# GldH minibinder: changes at the interface, trial by trial

The target is the gliding motility lipoprotein GldH from Bacteroidota, possibly as one domain of the full protein. The binder is a 67-residue minibinder.

Target sequence: MTITTNRKKEIKRNVANSINQKKMKNKIGIITLIFTSILLFSCDRNKVYEEYITIEDNMWKSDNIVKFEFEIEDTSSLHNVYINIRHASLYQFNNLWMFVTSSAPNGTKNIDTVECVLVDNENRWIGDGLGDICDVQIPWKTNVRFNHQGIYRVQFEQAMRIEELPGIMDLGLRVEKASSK

Starting binder sequence: MDYRYFFELIEAVREYVRREKGNLPDEELREAALEFMLRYLADNGLGSNAERLESVIRWQIEQLIKE

This is the structural model for those sequences.
């Protein structure tokens, strides 16, 4: 009976395929564990919040209020707050003026006028990047405590007195725990 | 590109636009100025992000044409 011989060959092929699938699952599992471990070790341990908002058409209009919201639970640690700017190397100014409005959970509001200096004393872009795009991180508040638990809101408003400001690509806010001494 | 080289680029494009403004219709001038600016960027090792920055590049050319 040829059926028995063909069935033995089919069974051997199916067993080999099952072993190969198990080996592939084990390799994928090990690779996934390694990637997960790398991500955990690569985690920004002091980060509380970091978000970026893309500016439409790389044109920051004077009526475009850029808004961020984050929650604070830790009122005892010192924190640093940064304004992140991604701009084109074709950006025509050496600075970026903005109004930064902050709101605490208790309703307290503050408005700061912030000059983000983008160029050093040698007229070179301060930010990181090669070619046409620069990323810069501007300290806004350093070594400060958040005195209230809850939701904080921060808004950026362009203060360059230009209705449409070309070359601002993304704006971000970063909150991190300050490094202990 | 250093910030000071930005002004050299813009002045070169401005001079090109001023020379050609009476010689080309505005639509042809926009495309010719774009080609000039892109070539200038490429000659200086820049322009790899030209697609992402097309709106900024075209805005700049439009401002120079309006001068």
């Amino acid at each position: 009976m040829t059926i028995t011989t063909n069935r033995k060959k089919e069974i051997k092929r199916n067993v080999a395929n099952s072993i190969n699938q198990k080996k592939m699952k084990n390799k994928i599992g090990i690779i996934t564990l390694i990637f997960t471990s790398i991500l955990l070790f690569s985690c920004d341990r002091n980060k509380v919040y970091e978000e970026y908002i893309t500016i439409e058409d790389n044109m920051w209009k004077s009526d475009n209020i850029v808004k961020f919201e984050f929650e604070i639970e830790d009122t005892s640690s010192l924190h640093n707050v940064y304004i992140n700017i991604r701009h084109a190397s074709l950006y025509q100014f050496n600075n970026l003026w903005m109004f930064v409005t902050s709101s605490a959970p208790n309703g307290t509001k503050n408005i700061d006028t912030v000059e983000c200096v983008l160029v050093d004393n040698e007229n070179r872009w301060i930010g990181d990047g090669l070619g046409d795009i620069c990323d810069v991180q501007i300290p806004w508040k350093t070594n400060v405590r958040f005195n209230h638990q809850g939701i904080y809101r921060v808004q950026f408003e362009q203060a360059m007195r230009i209705e449409e400001l070309p070359g601002i690509m993304d704006l971000g806010l970063r909150v991190e725990k300050a490094s202990s001494k | 590109m250093d910030y000071r080289y930005f002004f050299e680029l813009i002045e070169a494009v401005r001079e090109y636009v001023r020379r050609e403004k009476g010689n080309l219709p505005d639509e042809e001038l926009r495309e010719a100025a774009l080609e000039f600016m892109l070539r200038y960027l490429a000659d200086n090792g820049l322009g790899s992000n030209a697609e992402r920055l097309e709106s900024v590049i075209r805005w700049q050319i439009e401002q120079l044409i309006k001068e």

Every structure and every binding outcome on this page comes from computation; nothing here has been measured in a lab.

## The site

The binder lies across several target loops and neighbouring strands. In the starting model, its N-terminus and helix 1 meet two loop stretches. Binder Tyr3 packs among Gln92, Phe93, Asn94, Val119, Asn123 and Trp125, and Phe6 sits on Leu90 and Gln92.

Helix 3 covers the rest. Near its start, the backbones of Gly47, Ser48 and Asn49 hydrogen-bond to target Asp132. Further along, Arg52 and Leu53 reach Met169, Ile57 packs on Leu90, and Trp59 packs on Met59 and Pro166. The surface is therefore mixed: greasy patches around Leu90, Met59, Pro166 and Met169, with charged Asp132 and Arg124 close by.

Each trial below alters the template, meaning the best design so far by prediction.

## Trial 1: F6M + S48K

Phe6, on helix 1, packs on target Leu90 and Gln92. Ser48, on helix 3, hydrogen-bonds to Asp132 through its backbone. The changes put a flexible methionine at 6 and a positive lysine at 48.

Looking at F6M + S48K today. Predicted call: enhances binding, by a plain margin. Both changes enter the template.

Met6 keeps Leu90 and Gln92 and adds Tyr91, while Lys48 keeps the backbone bond. Binder Gln60 also gains a hydrogen bond to Gln92. Methionine probably suits this patch because it is flexible and still hydrophobic, but the two changes are not separated.

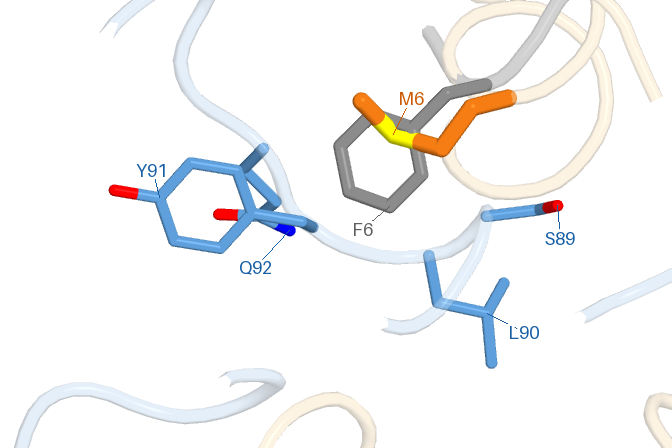
F6M in close-up, with the old side chain gray, the new one orange, and target Ser89, Leu90, Tyr91 and Gln92 blue. Here and below, any dashes link polar atoms that lie close in one sampled model; a bond that most other predictions lack is treated as absent in the text.

## Trial 2: N49Y + W59Y

Asn49 hydrogen-bonds to Asp132 and packs on Asp132 and Ile133. Trp59, further along helix 3, packs on Met59 and Pro166. Both become tyrosine.

With N49Y + W59Y, predicted binding comes out far weaker than for the template, which stays as it was.

The model no longer settles on a reliable placement, so new contacts cannot be described. A likely factor is size: tyrosine is smaller than tryptophan and may fill the Met59 and Pro166 patch less well. Asn49 changes too, so the blame is shared.

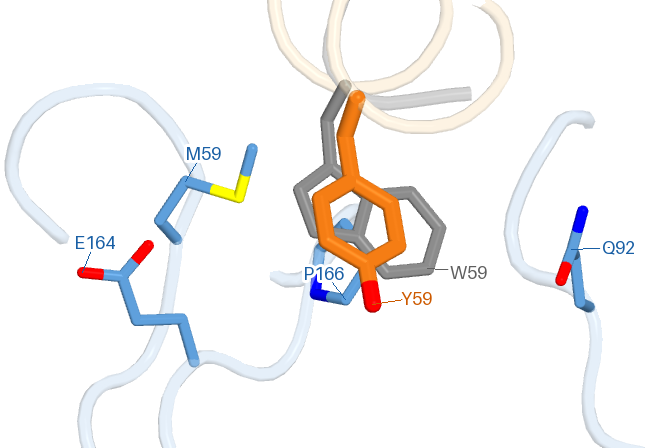
W59Y laid onto the earlier design's pose, near target Met59, Gln92, Glu164 and Pro166.

## Trial 3: Y3L + R4Q

Tyr3 packs on Asn94, Val119, Asn123 and Trp125. Its neighbour Arg4 makes only marginal contact with Asn123. The changes swap an aromatic for an aliphatic side chain and remove a positive charge.

It is Y3L + R4Q whose consequences for binding are reported here: predicted binding worsens plainly. The template is unchanged.

Leu3 touches the same target residues as Tyr3, and Gln4 finds no lasting partner. What disappears is Met1's backbone bonding to Trp125 and Gly131. The loss of tyrosine's aromatic ring may matter, though the contacts at position 3 do not show it.

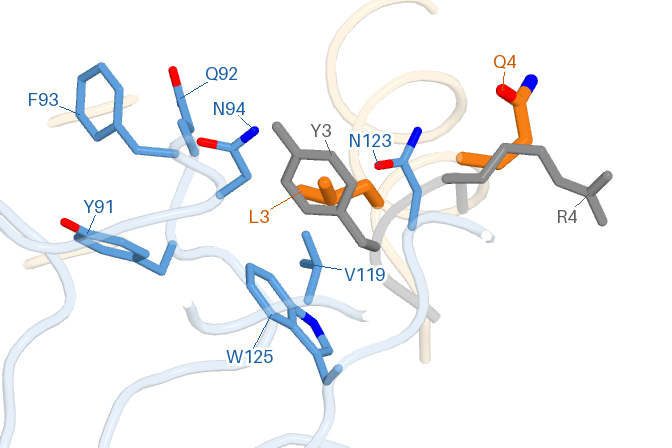
Y3L + R4Q beside target Tyr91, Gln92, Phe93, Asn94, Val119, Asn123 and Trp125.

## Trial 4: D2S + Q60I

Asp2, in the N-terminal loop, packs on Arg124. Gln60, near the end of helix 3, hydrogen-bonds to Gln92. Serine removes the negative charge at 2, and isoleucine replaces a polar side chain with a hydrophobic one at 60.

Provided D2S + Q60I is present, the binder's predicted hold on the target tightens by a large margin. Both changes join the template.

Ser2 has only a slight contact with Trp125, but Ile60 packs on Leu90 and Gln92. Tyr3 now reaches Arg124, and Ser55 reaches Met59. Hydrophobic Ile60 meeting Leu90 is the likelier source of the gain, though the pair is tested together.

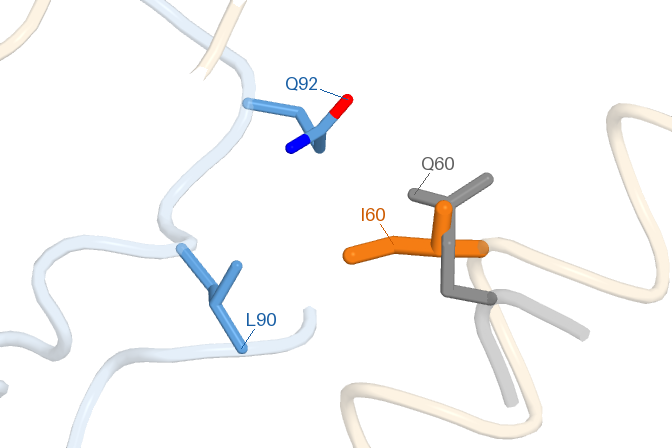
Q60I beside target Leu90 and Gln92.

## Trial 5: Y3M + I60L

Tyr3 packs on Val119, Asn123, Arg124 and Trp125. Ile60 packs on Leu90 and Gln92. Both changes keep the side chains largely hydrophobic but alter their shape.

Looking at Y3M + I60L today. Predicted call: reduces binding, and by a lot. The template stands.

Met3 still packs widely, on Phe93, Asn94, Val119 and Trp125, and its backbone bonds to Asn123. Leu60, however, hardly meets Gln92, and Met1 loses its contacts with Leu90, Trp125 and Gly131. Leucine carries its branch in a different place from isoleucine, which may explain the poorer fit at 60. The share owed to position 3 is unclear.

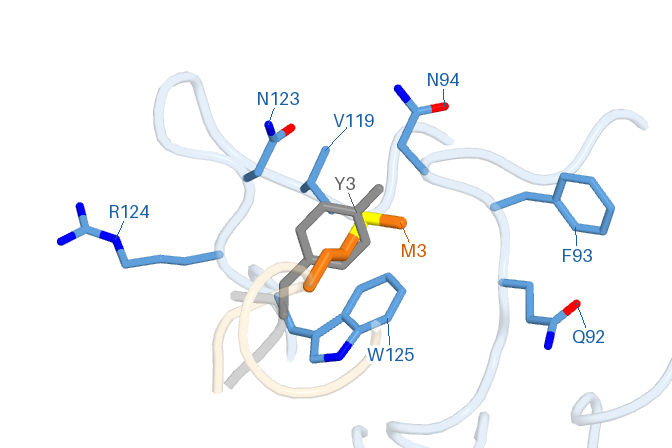
Y3M beside target Gln92, Phe93, Asn94, Val119, Asn123, Arg124 and Trp125.

## Trial 6: L53Y + S55H

Leu53 packs on Ala88, Asp132 and Met169. Ser55 packs on Met59, and its side chain hydrogen-bonds to the backbone of Asp57. Both replacements are larger rings.

With L53Y + S55H, binding comes out far weaker than for the template in the prediction, and neither change is kept.

Tyr53 gains a hydrogen bond to Asp132 and packs on Leu90, but gives up Ala88 and Met169. His55 packs on Asp57 without the old hydrogen bond. Arg52 also loses Asn58 and Met169. The likely problem is bulk where small or compact side chains sat before.

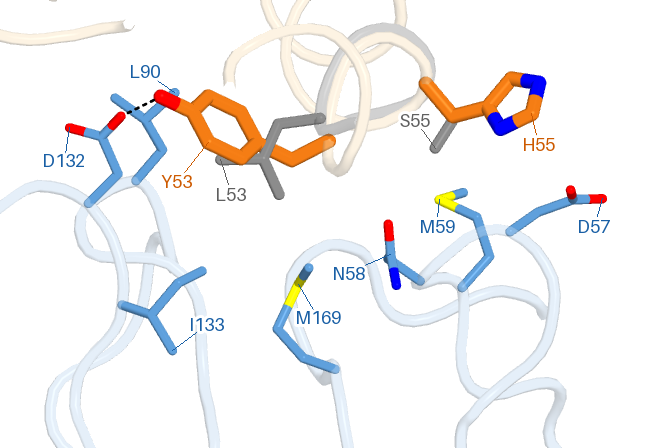
L53Y + S55H beside target Asp57, Asn58, Met59, Leu90, Asp132, Ile133 and Met169.

## Trial 7: R52E + I60Q

Arg52 forms a salt bridge with Asp170, packs on Met169 and hydrogen-bonds to Asn58 through its backbone. Ile60 packs on Leu90 and Gln92. The changes reverse the charge at 52 and restore the starting glutamine at 60.

It is R52E + I60Q whose consequences for binding are reported here: predicted binding worsens plainly. The template carries on.

Glu52 finds a different salt bridge, with Arg86, and keeps Met169 and Asn58. Gln60 has no steady contact with the target. The loss of hydrophobic packing at 60 is a reasonable suspect, but the trial does not isolate it from the charge reversal.

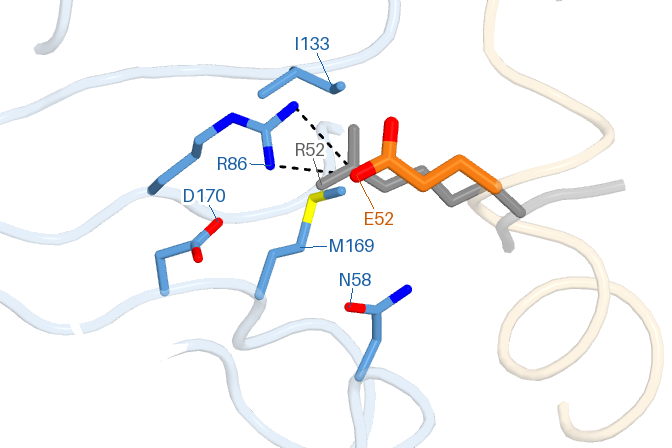
R52E beside target Asn58, Arg86, Ile133, Met169 and Asp170.

## Trial 8: M6R + L46Q

Met6 packs on Leu90. Leu46, at the start of helix 3, has no steady partner on the target. The changes bring a positive charge to 6 and a polar amide to 46.

Provided M6R + L46Q is present, the binder's hold on the target is predicted to loosen plainly. The template does not change.

Arg6 actually gains contacts: it packs on Leu90 and Trp125, and its side chain hydrogen-bonds to the backbone of Tyr91. Gln46 only grazes Gly131 and Asp132. A charged group beside hydrophobic Leu90 may cost more than the new contacts return.

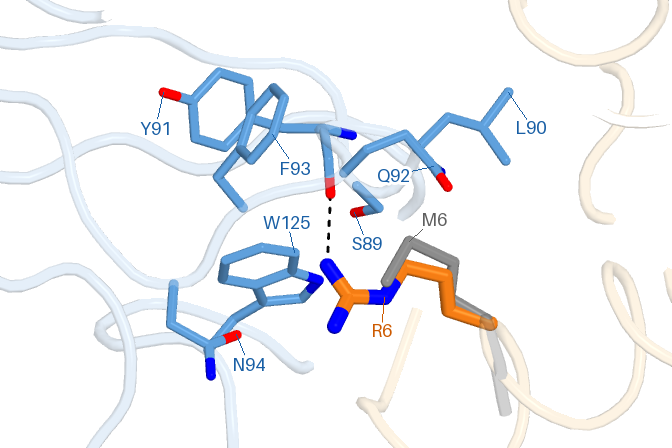
M6R beside target Ser89, Leu90, Tyr91, Gln92, Phe93, Asn94 and Trp125.

## Trial 9: S2D + N49E

Ser2 lightly touches Trp125, and Asn49 packs on Asp132. The first change restores the starting aspartate; the second sets a negative side chain near a negative target residue.

Looking at S2D + N49E today. Predicted call: does nothing much to binding. The template is kept.

Asp2 makes only faint contact with Asn123 and Trp125. Glu49 still packs on Asp132 despite the like charges, while Arg52 gains a salt bridge with Asp132. That positive partner may offset the repulsion. Ile60 loses Leu90.

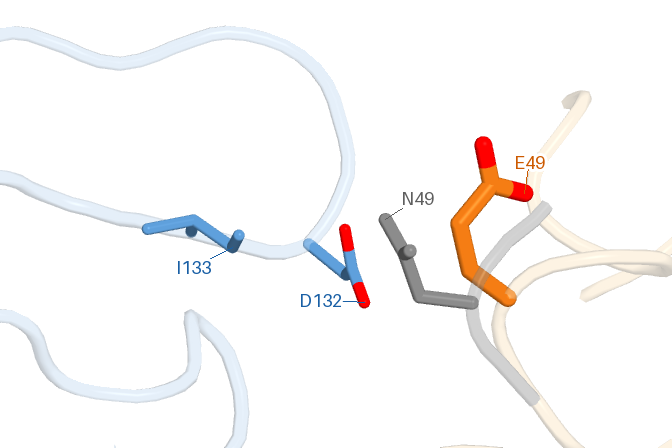
N49E beside target Asp132 and Ile133.

## Trial 10: S2D + V56N

Ser2 again has its light contact with Trp125. Val56, midway along helix 3, packs on Pro166 and Gly167. Aspartate returns at 2, and a polar amide replaces the hydrophobic side chain at 56.

With S2D + V56N, predicted binding comes out far weaker than for the template, which remains in place.

No dependable placement emerges, so the new contacts are unknown. S2D also appears in trial 9, where prediction shows little overall change, so suspicion falls on V56N. Polar asparagine probably suits the surface at Pro166 less well than valine.

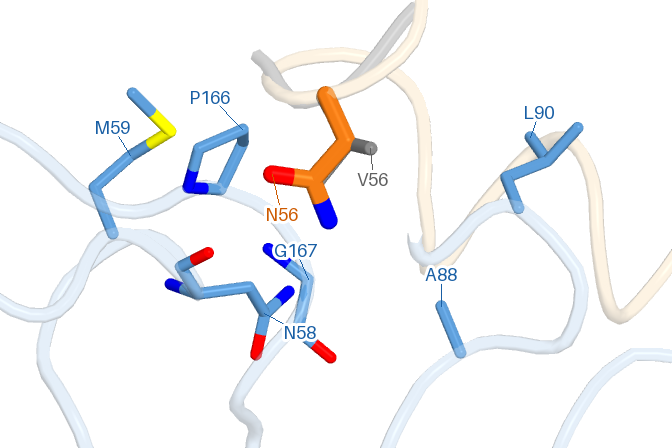
V56N laid onto the earlier design's pose, near target Asn58, Met59, Ala88, Leu90, Pro166 and Gly167.

## Trial 11: R4L + M6D

Arg4's side chain hydrogen-bonds to the backbone of Glu122, and Met6 packs on Leu90. Leucine removes the first side chain's charge, while aspartate brings a negative charge to 6.

It is R4L + M6D whose consequences for binding are reported here: binding worsens greatly in the prediction. Neither change is carried forward.

Leu4 has no steady target contact. Asp6 packs on Ser89 instead of Leu90, and Met1 loses Ser89, Leu90 and Trp125. A small charged side chain is a poor replacement for methionine at a hydrophobic contact, though losing Arg4's hydrogen bond may also contribute.

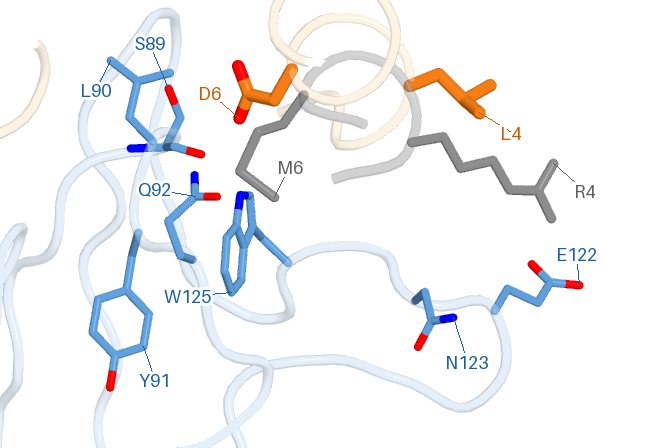
M6D + R4L beside target Ser89, Leu90, Tyr91, Gln92, Glu122, Asn123 and Trp125.

## Trial 12: S2N + P25G

Ser2 lightly touches Trp125. Pro25 lies in a binder loop with no steady target contact. Asparagine is another neutral polar residue; glycine is more flexible than proline.

Provided S2N + P25G is present, the binder's predicted hold on the target stays about the same. The template is retained.

Asn2 has faint contacts with Asn123, Arg124 and Trp125, and Gly25 remains away from the target. Elsewhere, Tyr3 gains Asn94 and Met6 gains Gln92, while Ser55 loses Met59. The weak contacts at both changed positions fit the small net effect.

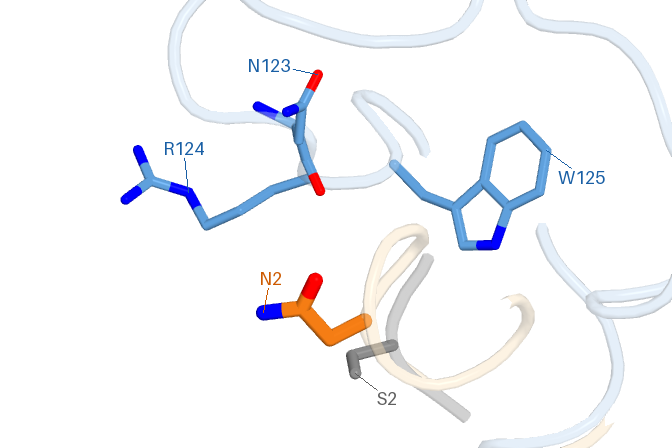
S2N beside target Asn123, Arg124 and Trp125.

## Trial 13: R52M + I60Y

Arg52 holds Asp170 in a salt bridge, packs on Met169 and bonds to Asn58 through its backbone. Ile60 packs on Leu90 and Gln92. The changes remove the charge at 52 and add an aromatic ring at 60.

Looking at R52M + I60Y today. Predicted call: reduces binding, plainly. The template holds its place.

Met52 keeps Asn58 and Met169 but cannot form the salt bridge. Tyr60 packs on Leu90 and Gln92 and adds side-chain hydrogen bonds to their backbones. The missing charge at 52 may outweigh those gains, though Tyr3 and Ser55 lose contacts as well.

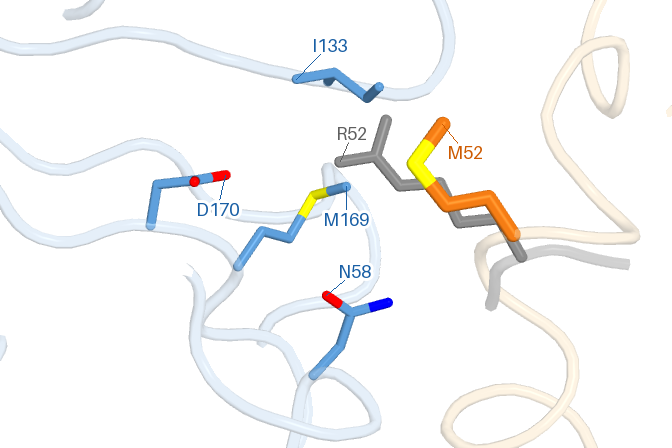
R52M beside target Asn58, Ile133, Met169 and Asp170.

## Trial 14: S2L + R52Q

Ser2 has its slight contact with Trp125, and Arg52 its salt bridge with Asp170, alongside Met169 and Asn58. Leucine makes position 2 hydrophobic; glutamine leaves 52 polar but uncharged.

With S2L + R52Q, binding is predicted to come out far weaker than for the template, so that design stays.

The model gives no trustworthy placement for either new residue. Glutamine cannot replace arginine's salt bridge, a likely part of the loss, but S2L could contribute too.

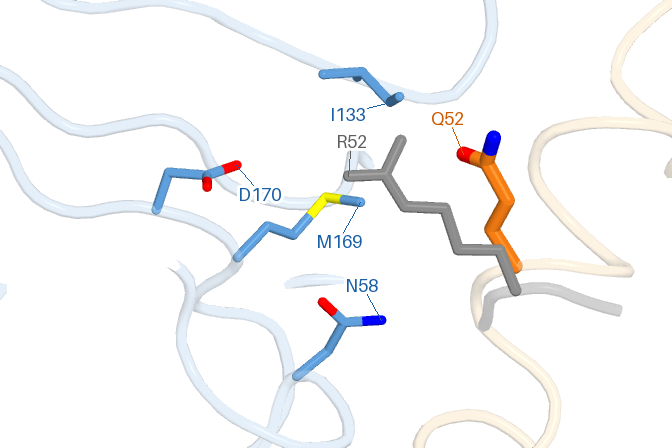
R52Q laid onto the earlier design's pose, near target Asn58, Ile133, Met169 and Asp170.

## Trial 15: L46Y + N49E

Leu46 has no steady target contact, and Asn49 packs on Asp132. Tyrosine brings a larger aromatic side chain to 46, while glutamate returns for another test at 49.

It is L46Y + N49E whose consequences for binding are reported here: binding improves plainly, by prediction. Both changes enter the template.

Tyr46 packs on Gly131. Glu49 stays against like-charged Asp132, and Arg52 now forms a salt bridge with Asp132. Tyr3 gains a hydrogen bond to Asn94, and Met6 packs on Trp125. Tyrosine's larger surface probably helps at 46, but the trial does not separate it from N49E.

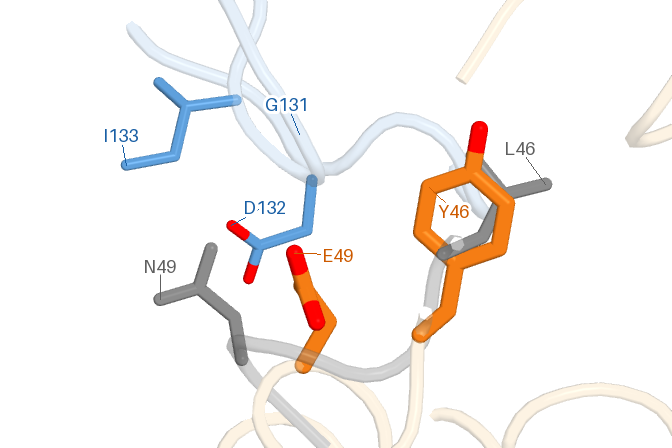
N49E + L46Y beside target Gly131, Asp132 and Ile133.

## Trial 16: R52K + I57Y

Arg52 now bridges to Asp132 and packs on Ile133 and Met169. Ile57 packs on Leu90. Lysine preserves the positive charge at 52; tyrosine adds size and a polar group at 57.

Provided R52K + I57Y is present, the binder's hold on the target is predicted to loosen greatly. The template is untouched.

Lys52 keeps Met169 and gains a backbone bond to Asn58, but the salt bridge is gone. Tyr57 still packs on Leu90, while binder Met37 loses it. The lost salt bridge and the bulkier residue at 57 are both plausible causes.

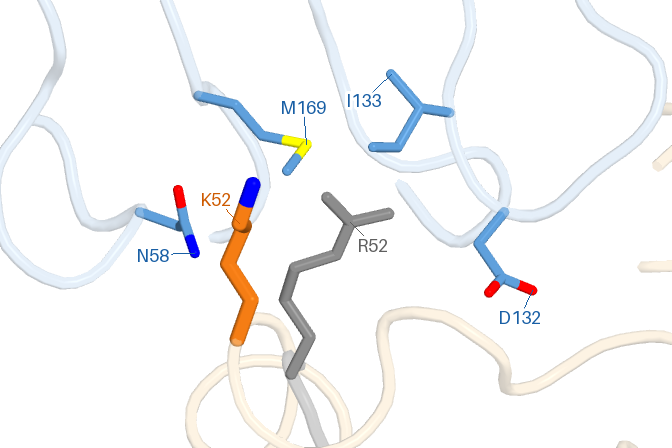
R52K beside target Asn58, Asp132, Ile133 and Met169.

## Trial 17: I57W + W59I

Ile57 packs on Leu90, and Trp59 packs on Met59, Gln92, Phe93 and Pro166. The changes put the large aromatic at 57 and the smaller aliphatic at 59.

Looking at I57W + W59I today. Predicted call: reduces binding, by a wide margin. The template stays.

Neither new residue has a placement firm enough to interpret. Isoleucine is much smaller than tryptophan, so the patch that Trp59 covers is probably left less well filled. Extra bulk at 57 may add to the trouble.

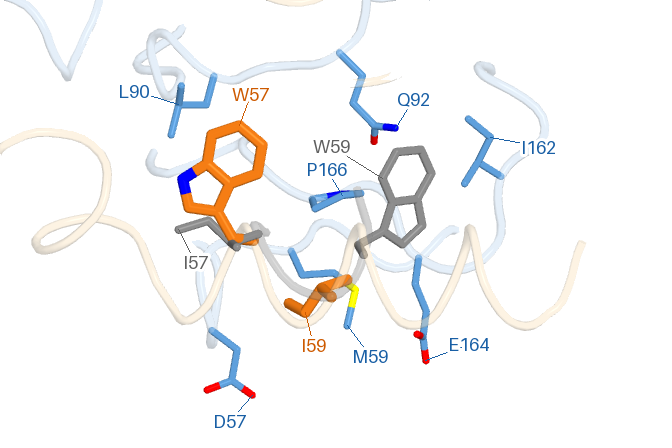
W59I + I57W beside target Asp57, Met59, Leu90, Gln92, Ile162, Glu164 and Pro166.

## The overall best

The best design by prediction is the template from trial 15. It combines F6M, S48K, D2S, Q60I, L46Y and N49E, and its predicted binding is far stronger than the starting design's. The interface is modelled with confidence.

Final binder sequence: MSYRYMFELIEAVREYVRREKGNLPDEELREAALEFMLRYLADNGYGKEAERLESVIRWIIEQLIKE

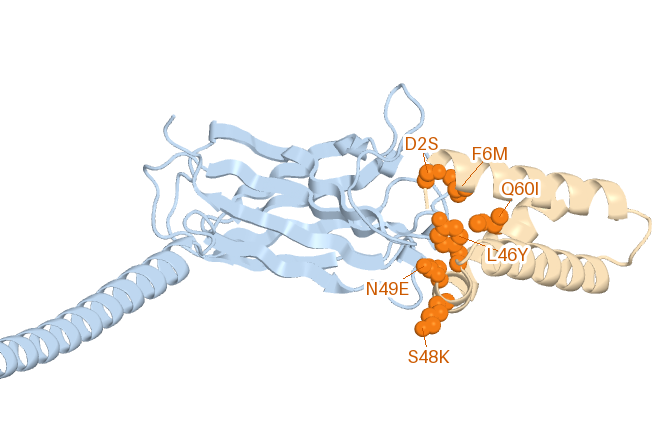
The whole final complex, with the target pale blue, the binder pale orange, and the side chains that differ from the start as orange spheres.

## What this target wants from a binder

The predictions favor hydrophobic side chains around target Leu90. Methionine at 6 and isoleucine at 60 both belong to the best design, and Ile57 packs there too. Charge at 6 accompanies weaker predicted binding, as do leucine, glutamine and tyrosine at 60, although each of those trials includes a second change.

Further along helix 3, the predictions favor keeping Trp59 over Met59 and Pro166, Val56 by Pro166 and Gly167, and compact Leu53 and Ser55 nearby. Smaller residues at 59, a polar one at 56 and larger rings at 53 and 55 all appear in trials with large predicted losses.

Arginine is the best-supported choice at 52, where it can pair with Asp170 or Asp132. Glutamate, methionine, glutamine and lysine all come with weaker predicted binding there, always alongside another change. Near Asp132, glutamate at 49 is tolerated when Arg52 bridges to the same residue, and tyrosine at 46 looks helpful beside Gly131.

At the other end, tyrosine at 3 is worth keeping among Asn94, Val119, Asn123 and Trp125, since both aliphatic-type replacements coincide with losses. Position 2 is more forgiving: serine, aspartate and asparagine can all sit in designs of similar predicted strength, while leucine remains doubtful. What to avoid, then, is charge against Leu90, lost size at 59, and any trade of Arg52 made for the sake of a gain elsewhere.